Side-chain replacements in a minibinder against F-box/WD repeat-containing protein 4

Target, from F-box/WD repeat-containing protein 4: MASVPVKERVKVSQNWRLGRCREGILLKWRCSQMPWMQLEGDSLYISQANFILAYQFRPDGASLNRRPLGVFAGHDEDVCHFVLANSHIISAGGDGKIGVHKIHSTFTVKYSAHEQEVNCVDCKGGIIVSGSRDRTAKVWPLASGRLGQCLHTIQTEDRVWSIAISPLLRIRAD

Starting binder, 75 residues: MIEFFSDIDKSGSFKEQLEQYVDNFNAAHDKTTERAKKIFSEEDLADFEEAVAEHKRQAKEMADQKLAEYEANNN

A model of the two together, with the target as the first chain:
Amino acid sequence: MASVPVKERVKVSQNWRLGRCREGILLKWRCSQMPWMQLEGDSLYISQANFILAYQFRPDGASLNRRPLGVFAGHDEDVCHFVLANSHIISAGGDGKIGVHKIHSTFTVKYSAHEQEVNCVDCKGGIIVSGSRDRTAKVWPLASGRLGQCLHTIQTEDRVWSIAISPLLRIRAD
Amino acid sequence: MIEFFSDIDKSGSFKEQLEQYVDNFNAAHDKTTERAKKIFSEEDLADFEEAVAEHKRQAKEMADQKLAEYEANNN
Repeated sequence: MASVPVKERVKVSQNWRLGRCREGILLKWRCSQMPWMQLEGDSLYISQANFILAYQFRPDGASLNRRPLGVFAGHDEDVCHFVLANSHIISAGGDGKIGVHKIHSTFTVKYSAHEQEVNCVDCKGGIIVSGSRDRTAKVWPLASGRLGQCLHTIQTEDRVWSIAISPLLRIRAD
Repeated sequence: MIEFFSDIDKSGSFKEQLEQYVDNFNAAHDKTTERAKKIFSEEDLADFEEAVAEHKRQAKEMADQKLAEYEANNN
């Protein structure tokens, strides 16, 4: 009942916000790489180059405020992937590092995670997992006093291109 | 405990560590702005740069507040 019109609007807006469509609502950029995008509440997060931007939807739900509400910097190379979890942005960089940014704050930490590009990241249950071109997957805490303290390293047979924590907190790396 | 980029020299004073944090924060945003110049139109770049400037002010204000709190509690 109550959610159907809102869900339909969000789906339409998400299609328009991929950037490569050049629609009137979406950001009109020329990117060297395909951007990663995440929708959280009334905000759109999009990766570009070595940073992530947050834009807020206008009250009509069909357009974005022109001025970004946030800029999330810190990587020395392009952002490969990011997720939103626990009011944080967890980013994976081509510089072998993981970035952790608290949303609505200037808190930011960047730490060396892998010897090569970090291709993928996920975060659930206070746990960050990362996968890399260096043929490892790693497990890290999200707790602010323990960021960057690797809990586990999993050797893989090949480069890790995707990673996920299941709802039962199991880790799958491909 | 000071939460910032990994390149902070922890042997320095608390004030010196906060200064390094602000410098690293600003440098990261400057590096990102150089990349943004290749992506954005002039109008979009202006909006981006204003958001960056506000973030820099907020980071400096946070560092100044933490220093003042530290000095009040330790003196």

The site is a set of target strands and adjoining loops. Target Trp29, Phe51, Leu53, Val71 and Ala73 form a hydrophobic patch, bordered by basic Arg66 and Arg67 and acidic Asp76 and Asp78. The binder covers it with two helices, while its N-terminal loop lies near target Phe107, Thr108 and Lys110. All structures and binding effects here are computed and await experimental confirmation. Each variant makes one replacement in the parent sequence, meaning the best design up to that point.

1. The variant with isoleucine in place of Gln58 is predicted to be far less able to bind the target. Gln58, in the binder's second helix, only grazes target Thr106, and the variant cannot be placed on the target with confidence. So faint a contact does not explain so large a loss, though a β-branched, nonpolar side chain may suit this helical position poorly. Gln58 stays.

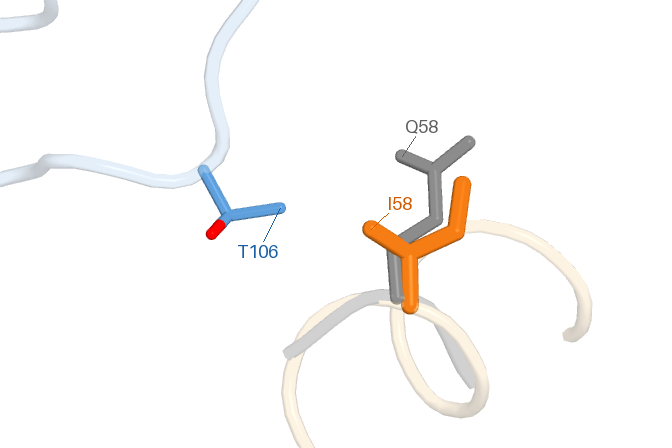
Isoleucine (orange) in place of Gln58 (gray), laid onto the parent's pose, with target Thr106 (blue). Only one of the repeated predictions is pictured each time, with dashes for its possible hydrogen bonds; the text counts only contacts that most of the models share.

2. Modeling suggests that, with histidine in place of Phe5, the binder retains about the same affinity. Phe5, in the N-terminal loop, rests against target Gly74, Thr108 and Lys110, whereas the more polar histidine just brushes target Val109. The phenylalanine's packing apparently contributes little. The parent sequence is unchanged.

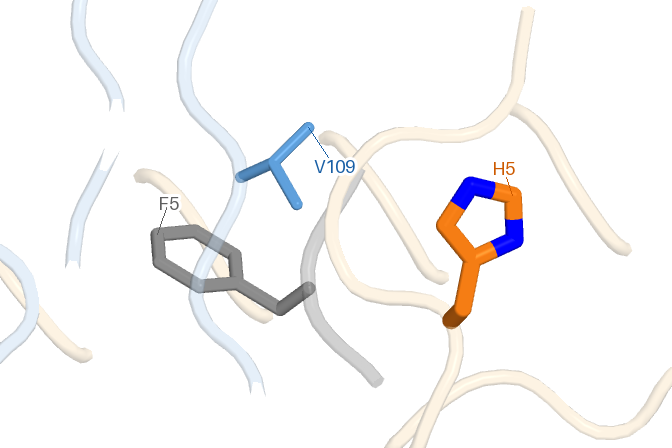
Histidine in place of Phe5, with the parent laid onto the variant's pose beside target Val109.

3. If arginine goes in place of His55, the parent sequence is expected to be outperformed by a wide margin. His55, in the second helix, lies against target Val71 and hydrogen-bonds to its backbone. Arginine bonds to the backbones of both Val71 and target Ser105. Its longer reach and multiple donors probably let it bridge two stretches of the target chain. Arg55 is carried forward.

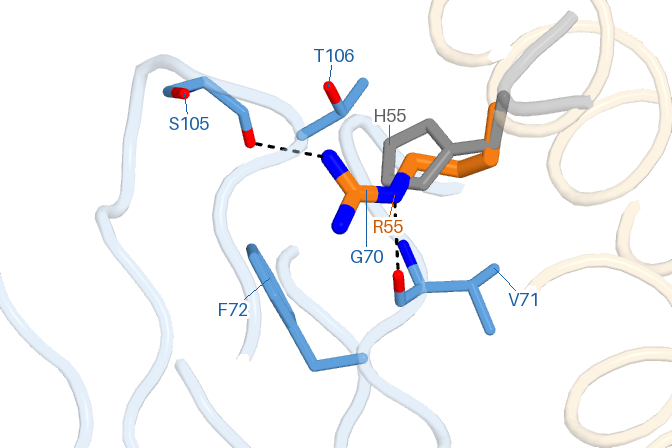
Arginine in place of His55, with target Val71, Phe72, Ser105 and Thr106.

4. As long as leucine stands in place of Arg55, the binder is predicted to fall far short of the parent sequence. Leucine's side chain cannot make arginine's hydrogen bonds to target Val71 and Ser105, and no reliable binding arrangement emerges. Taken with the histidine result, this suggests that the position needs donors able to reach the target backbone. Arg55 stays.

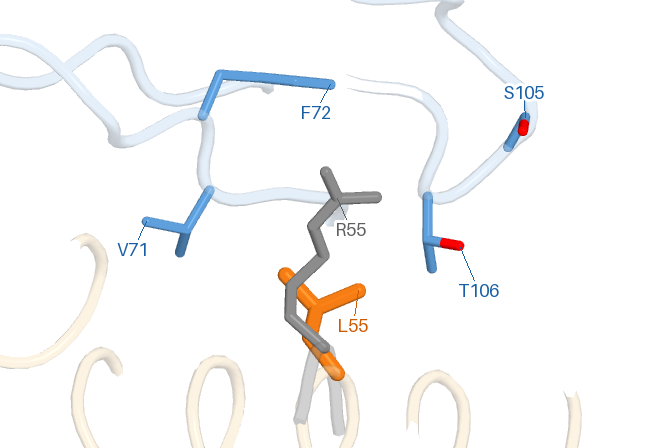
Leucine in place of Arg55, laid onto the parent's pose, with target Val71, Phe72, Ser105 and Thr106.

5. The variant with leucine in place of Lys31 is predicted to bind about as well as the parent sequence. Lys31, in the first helix, forms a salt bridge with target Asp76, while leucine only skims target Asn50, His75 and Asp76. The ion pair seems dispensable, perhaps because water competes for both charges. Lys31 is retained.

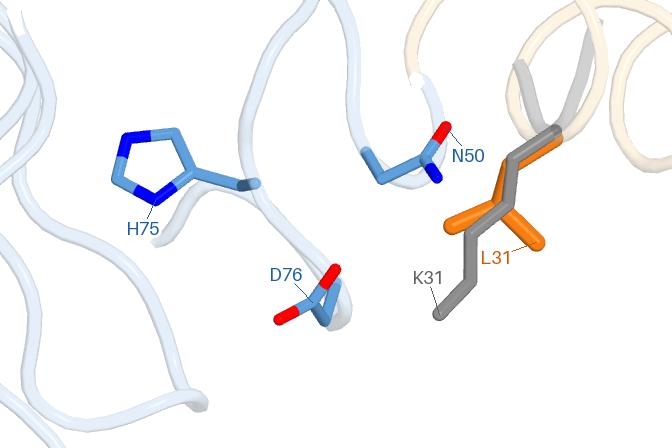
Leucine in place of Lys31, with target Asn50, His75 and Asp76.

6. Modeling suggests that tyrosine in place of Phe40 leaves affinity much as it is. In the loop between the helices, Phe40 leans on target Trp29 and has a backbone hydrogen bond with target Arg30. Tyrosine instead meets target Phe51 and hydrogen-bonds to target Gln48, while binder Ile39 loses its backbone bond to Arg30. The gains and losses plausibly cancel. Phe40 stays.

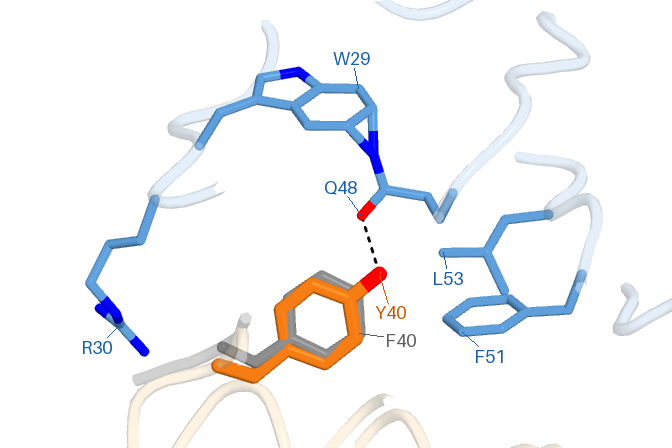
Tyrosine in place of Phe40, with target Trp29, Arg30, Gln48 and Phe51.

7. If glutamate goes in place of Ser6, the variant is expected to outbind the parent sequence. Ser6, in the N-terminal loop, has no lasting contact with the target. Glutamate lies along target Lys110 and Tyr111 and makes hydrogen bonds to target Ser112, including its backbone. Binder Glu3 also gains packing on target Phe107 and a hydrogen bond to target Ser144. The longer side chain and its carboxylate probably help anchor the loop. Glu6 is carried forward.

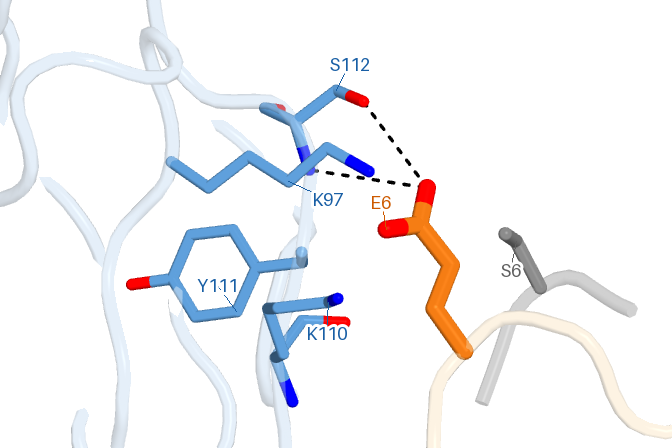
Glutamate in place of Ser6, with the parent laid onto the variant's pose beside target Lys97, Lys110, Tyr111 and Ser112.

8. With glutamine in place of Thr32, the binder is predicted to underperform the parent sequence. Both side chains reach from the first helix to target Phe51 and Ala73, but glutamine lacks threonine's hydrogen bond to target Asn50. Binder Ile39, Phe40 and Arg55 gain contacts, while Glu3 loses its hold on target Phe107 and Ser144, and Lys31 its packing on target Asp76. These scattered changes suggest that the extra bulk alters how the binder sits. Thr32 remains in the parent sequence.

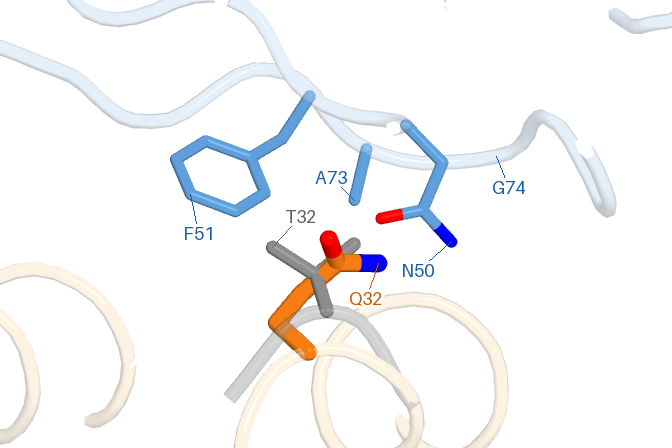
Glutamine in place of Thr32, with target Asn50, Phe51 and Ala73.

9. The variant with serine in place of His29 is computed to be about equally able to bind. His29, in the first helix, covers target Ala73, which serine scarcely reaches. Binder Thr32 loses its bond to target Asn50, but Ile39 gains a backbone bond to target Cys31, and Arg55 settles against target Val71 and Phe72. These gains may offset the missing ring. His29 stays.

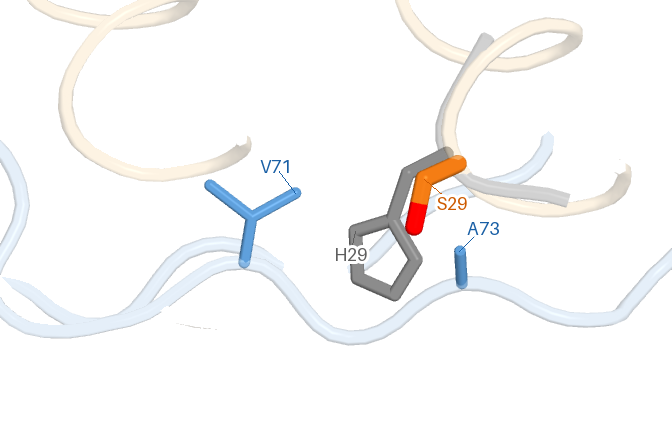
Serine in place of His29, with target Val71 and Ala73.

10. Modeling suggests that, with arginine in place of Tyr21, the binder keeps roughly its affinity. Tyr21, in the first helix, hydrogen-bonds to the backbone of target Thr106, whereas arginine finds no stable partner. Binder Glu3, Glu43 and Ala59 also lose contacts with target Ser144, Arg66 and Thr106, respectively. None of these interactions appears essential. The replacement is not kept.

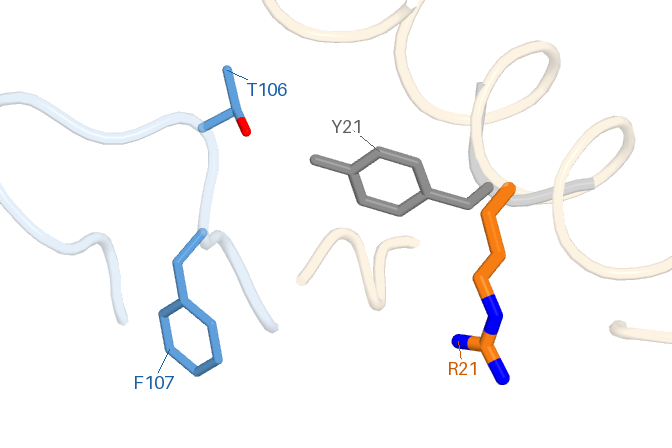
Arginine in place of Tyr21, with target Thr106 and Phe107.

11. If leucine goes in place of Phe40, the parent sequence is expected to remain the better binder. In this parent, Phe40 spans target Trp29 and Phe51. Leucine keeps Trp29 and adds a backbone hydrogen bond with target Arg30 but loses Phe51, and binder Glu3 loses its bond to target Ser144. Since tyrosine is tolerated here, a broad, flat ring probably suits these aromatic neighbors better than a branched chain. Phe40 stays.

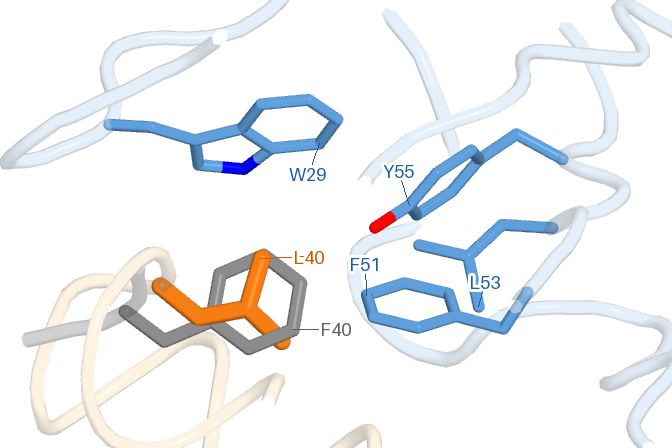
Leucine in place of Phe40, with target Trp29, Phe51 and Leu53.

12. As long as tyrosine stands in place of Phe4, the binder is predicted to track the parent sequence closely. Either ring, in the N-terminal loop, makes only glancing contact with target Thr108 and Val109, and tyrosine also grazes target Lys110. Binder Glu3 loses its bond to target Ser144 at no evident cost. The hydroxyl seems to add nothing useful, and Phe4 is retained.

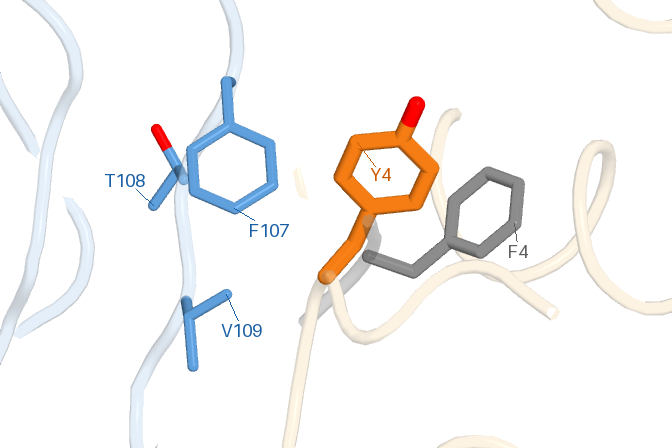
Tyrosine in place of Phe4, with target Phe107, Thr108 and Val109.

13. The variant with alanine in place of Thr32 is predicted to be better able to bind. Alanine still meets target Phe51 but gives up threonine's contact with target Ala73 and its bond to target Asn50. Binder Arg55 gains packing on target Phe72, and Lys31 loses packing on target Asp76. The glutamine variant shares both shifts and the lost bond, so the likelier explanation is alanine's small size, perhaps aided by its preference for helices. Ala32 is carried forward.

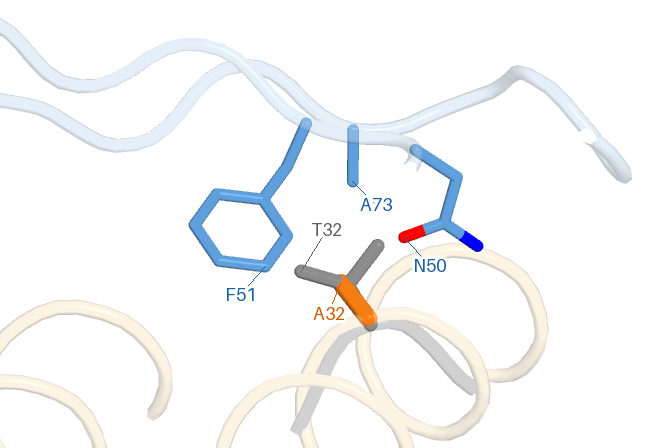
Alanine in place of Thr32, with target Asn50, Phe51 and Ala73.

14. Modeling suggests that aspartate in place of Glu50 makes little difference to affinity. Glu50, in the second helix, lies against target Arg67, and aspartate keeps that contact while forming a salt bridge. Either acid presumably complements the positive charge adequately. Glu50 stays.

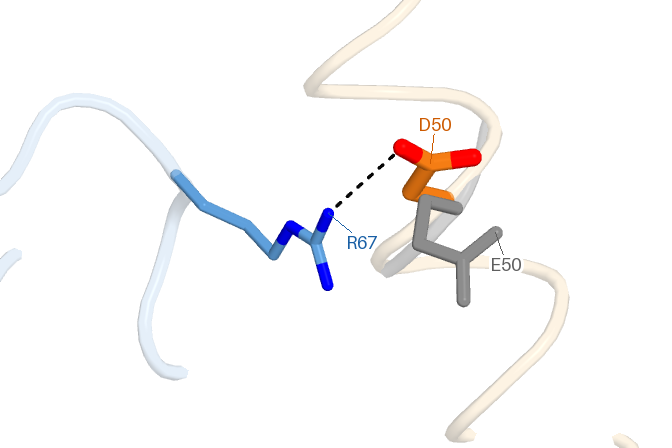
Aspartate in place of Glu50, with target Arg67.

15. If leucine goes in place of Ile39, the parent sequence is expected to be roughly matched as a binder. At the end of the first helix, Ile39 touches target Cys31, whereas leucine turns to target Phe51. Binder Glu3 gains a hydrogen bond to the backbone of target Gly145 and packing on target Leu147, without clear benefit. One hydrophobic contact appears to substitute for another. Ile39 stays.

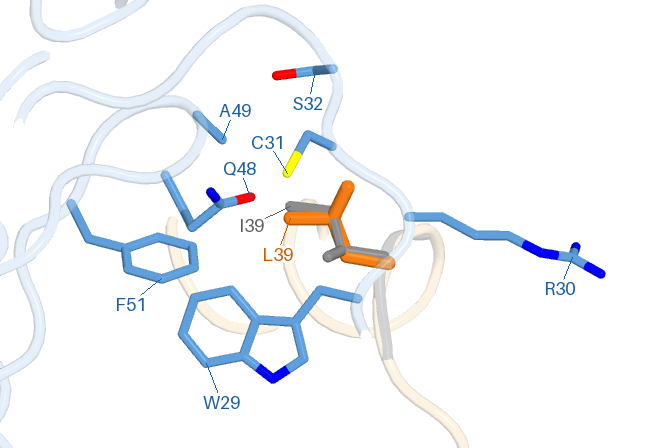
Leucine in place of Ile39, with target Trp29, Cys31 and Phe51.

The best design overall carries Glu6, Ala32 and Arg55: MIEFFEDIDKSGSFKEQLEQYVDNFNAAHDKATERAKKIFSEEDLADFEEAVAERKRQAKEMADQKLAEYEANNN

It is predicted to bind far better than the starting design, and its interface is modeled with confidence.

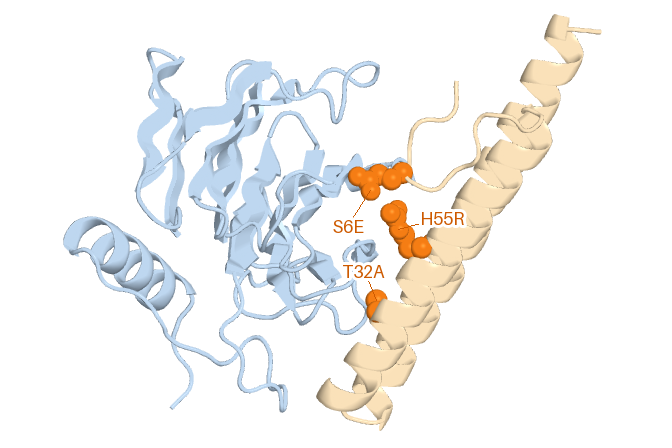
The final complex, with the target pale blue, the binder pale orange and the side chains that differ from the start as orange spheres.

Against this target, the predictions most strongly favor a long hydrogen-bond donor at binder position 55, where arginine reaches the backbones of target Val71 and Ser105. They also favor glutamate at position 6, which bonds to target Ser112 and, in the final model, pairs with target Lys97. Around target Phe51, they prefer a small side chain at position 32 and an aromatic ring at position 40. Binder Phe48 and Val52 cover more of the hydrophobic patch, and Arg35 and Asp47 pair with target Asp78 and Arg66, though no variant tests these four. Binder positions 4, 5, 21, 29, 31, 39 and 50 each tolerate the one replacement tried. The predictions argue against glutamine at 32 and leucine at 40, and most strongly against leucine at 55 and isoleucine at 58.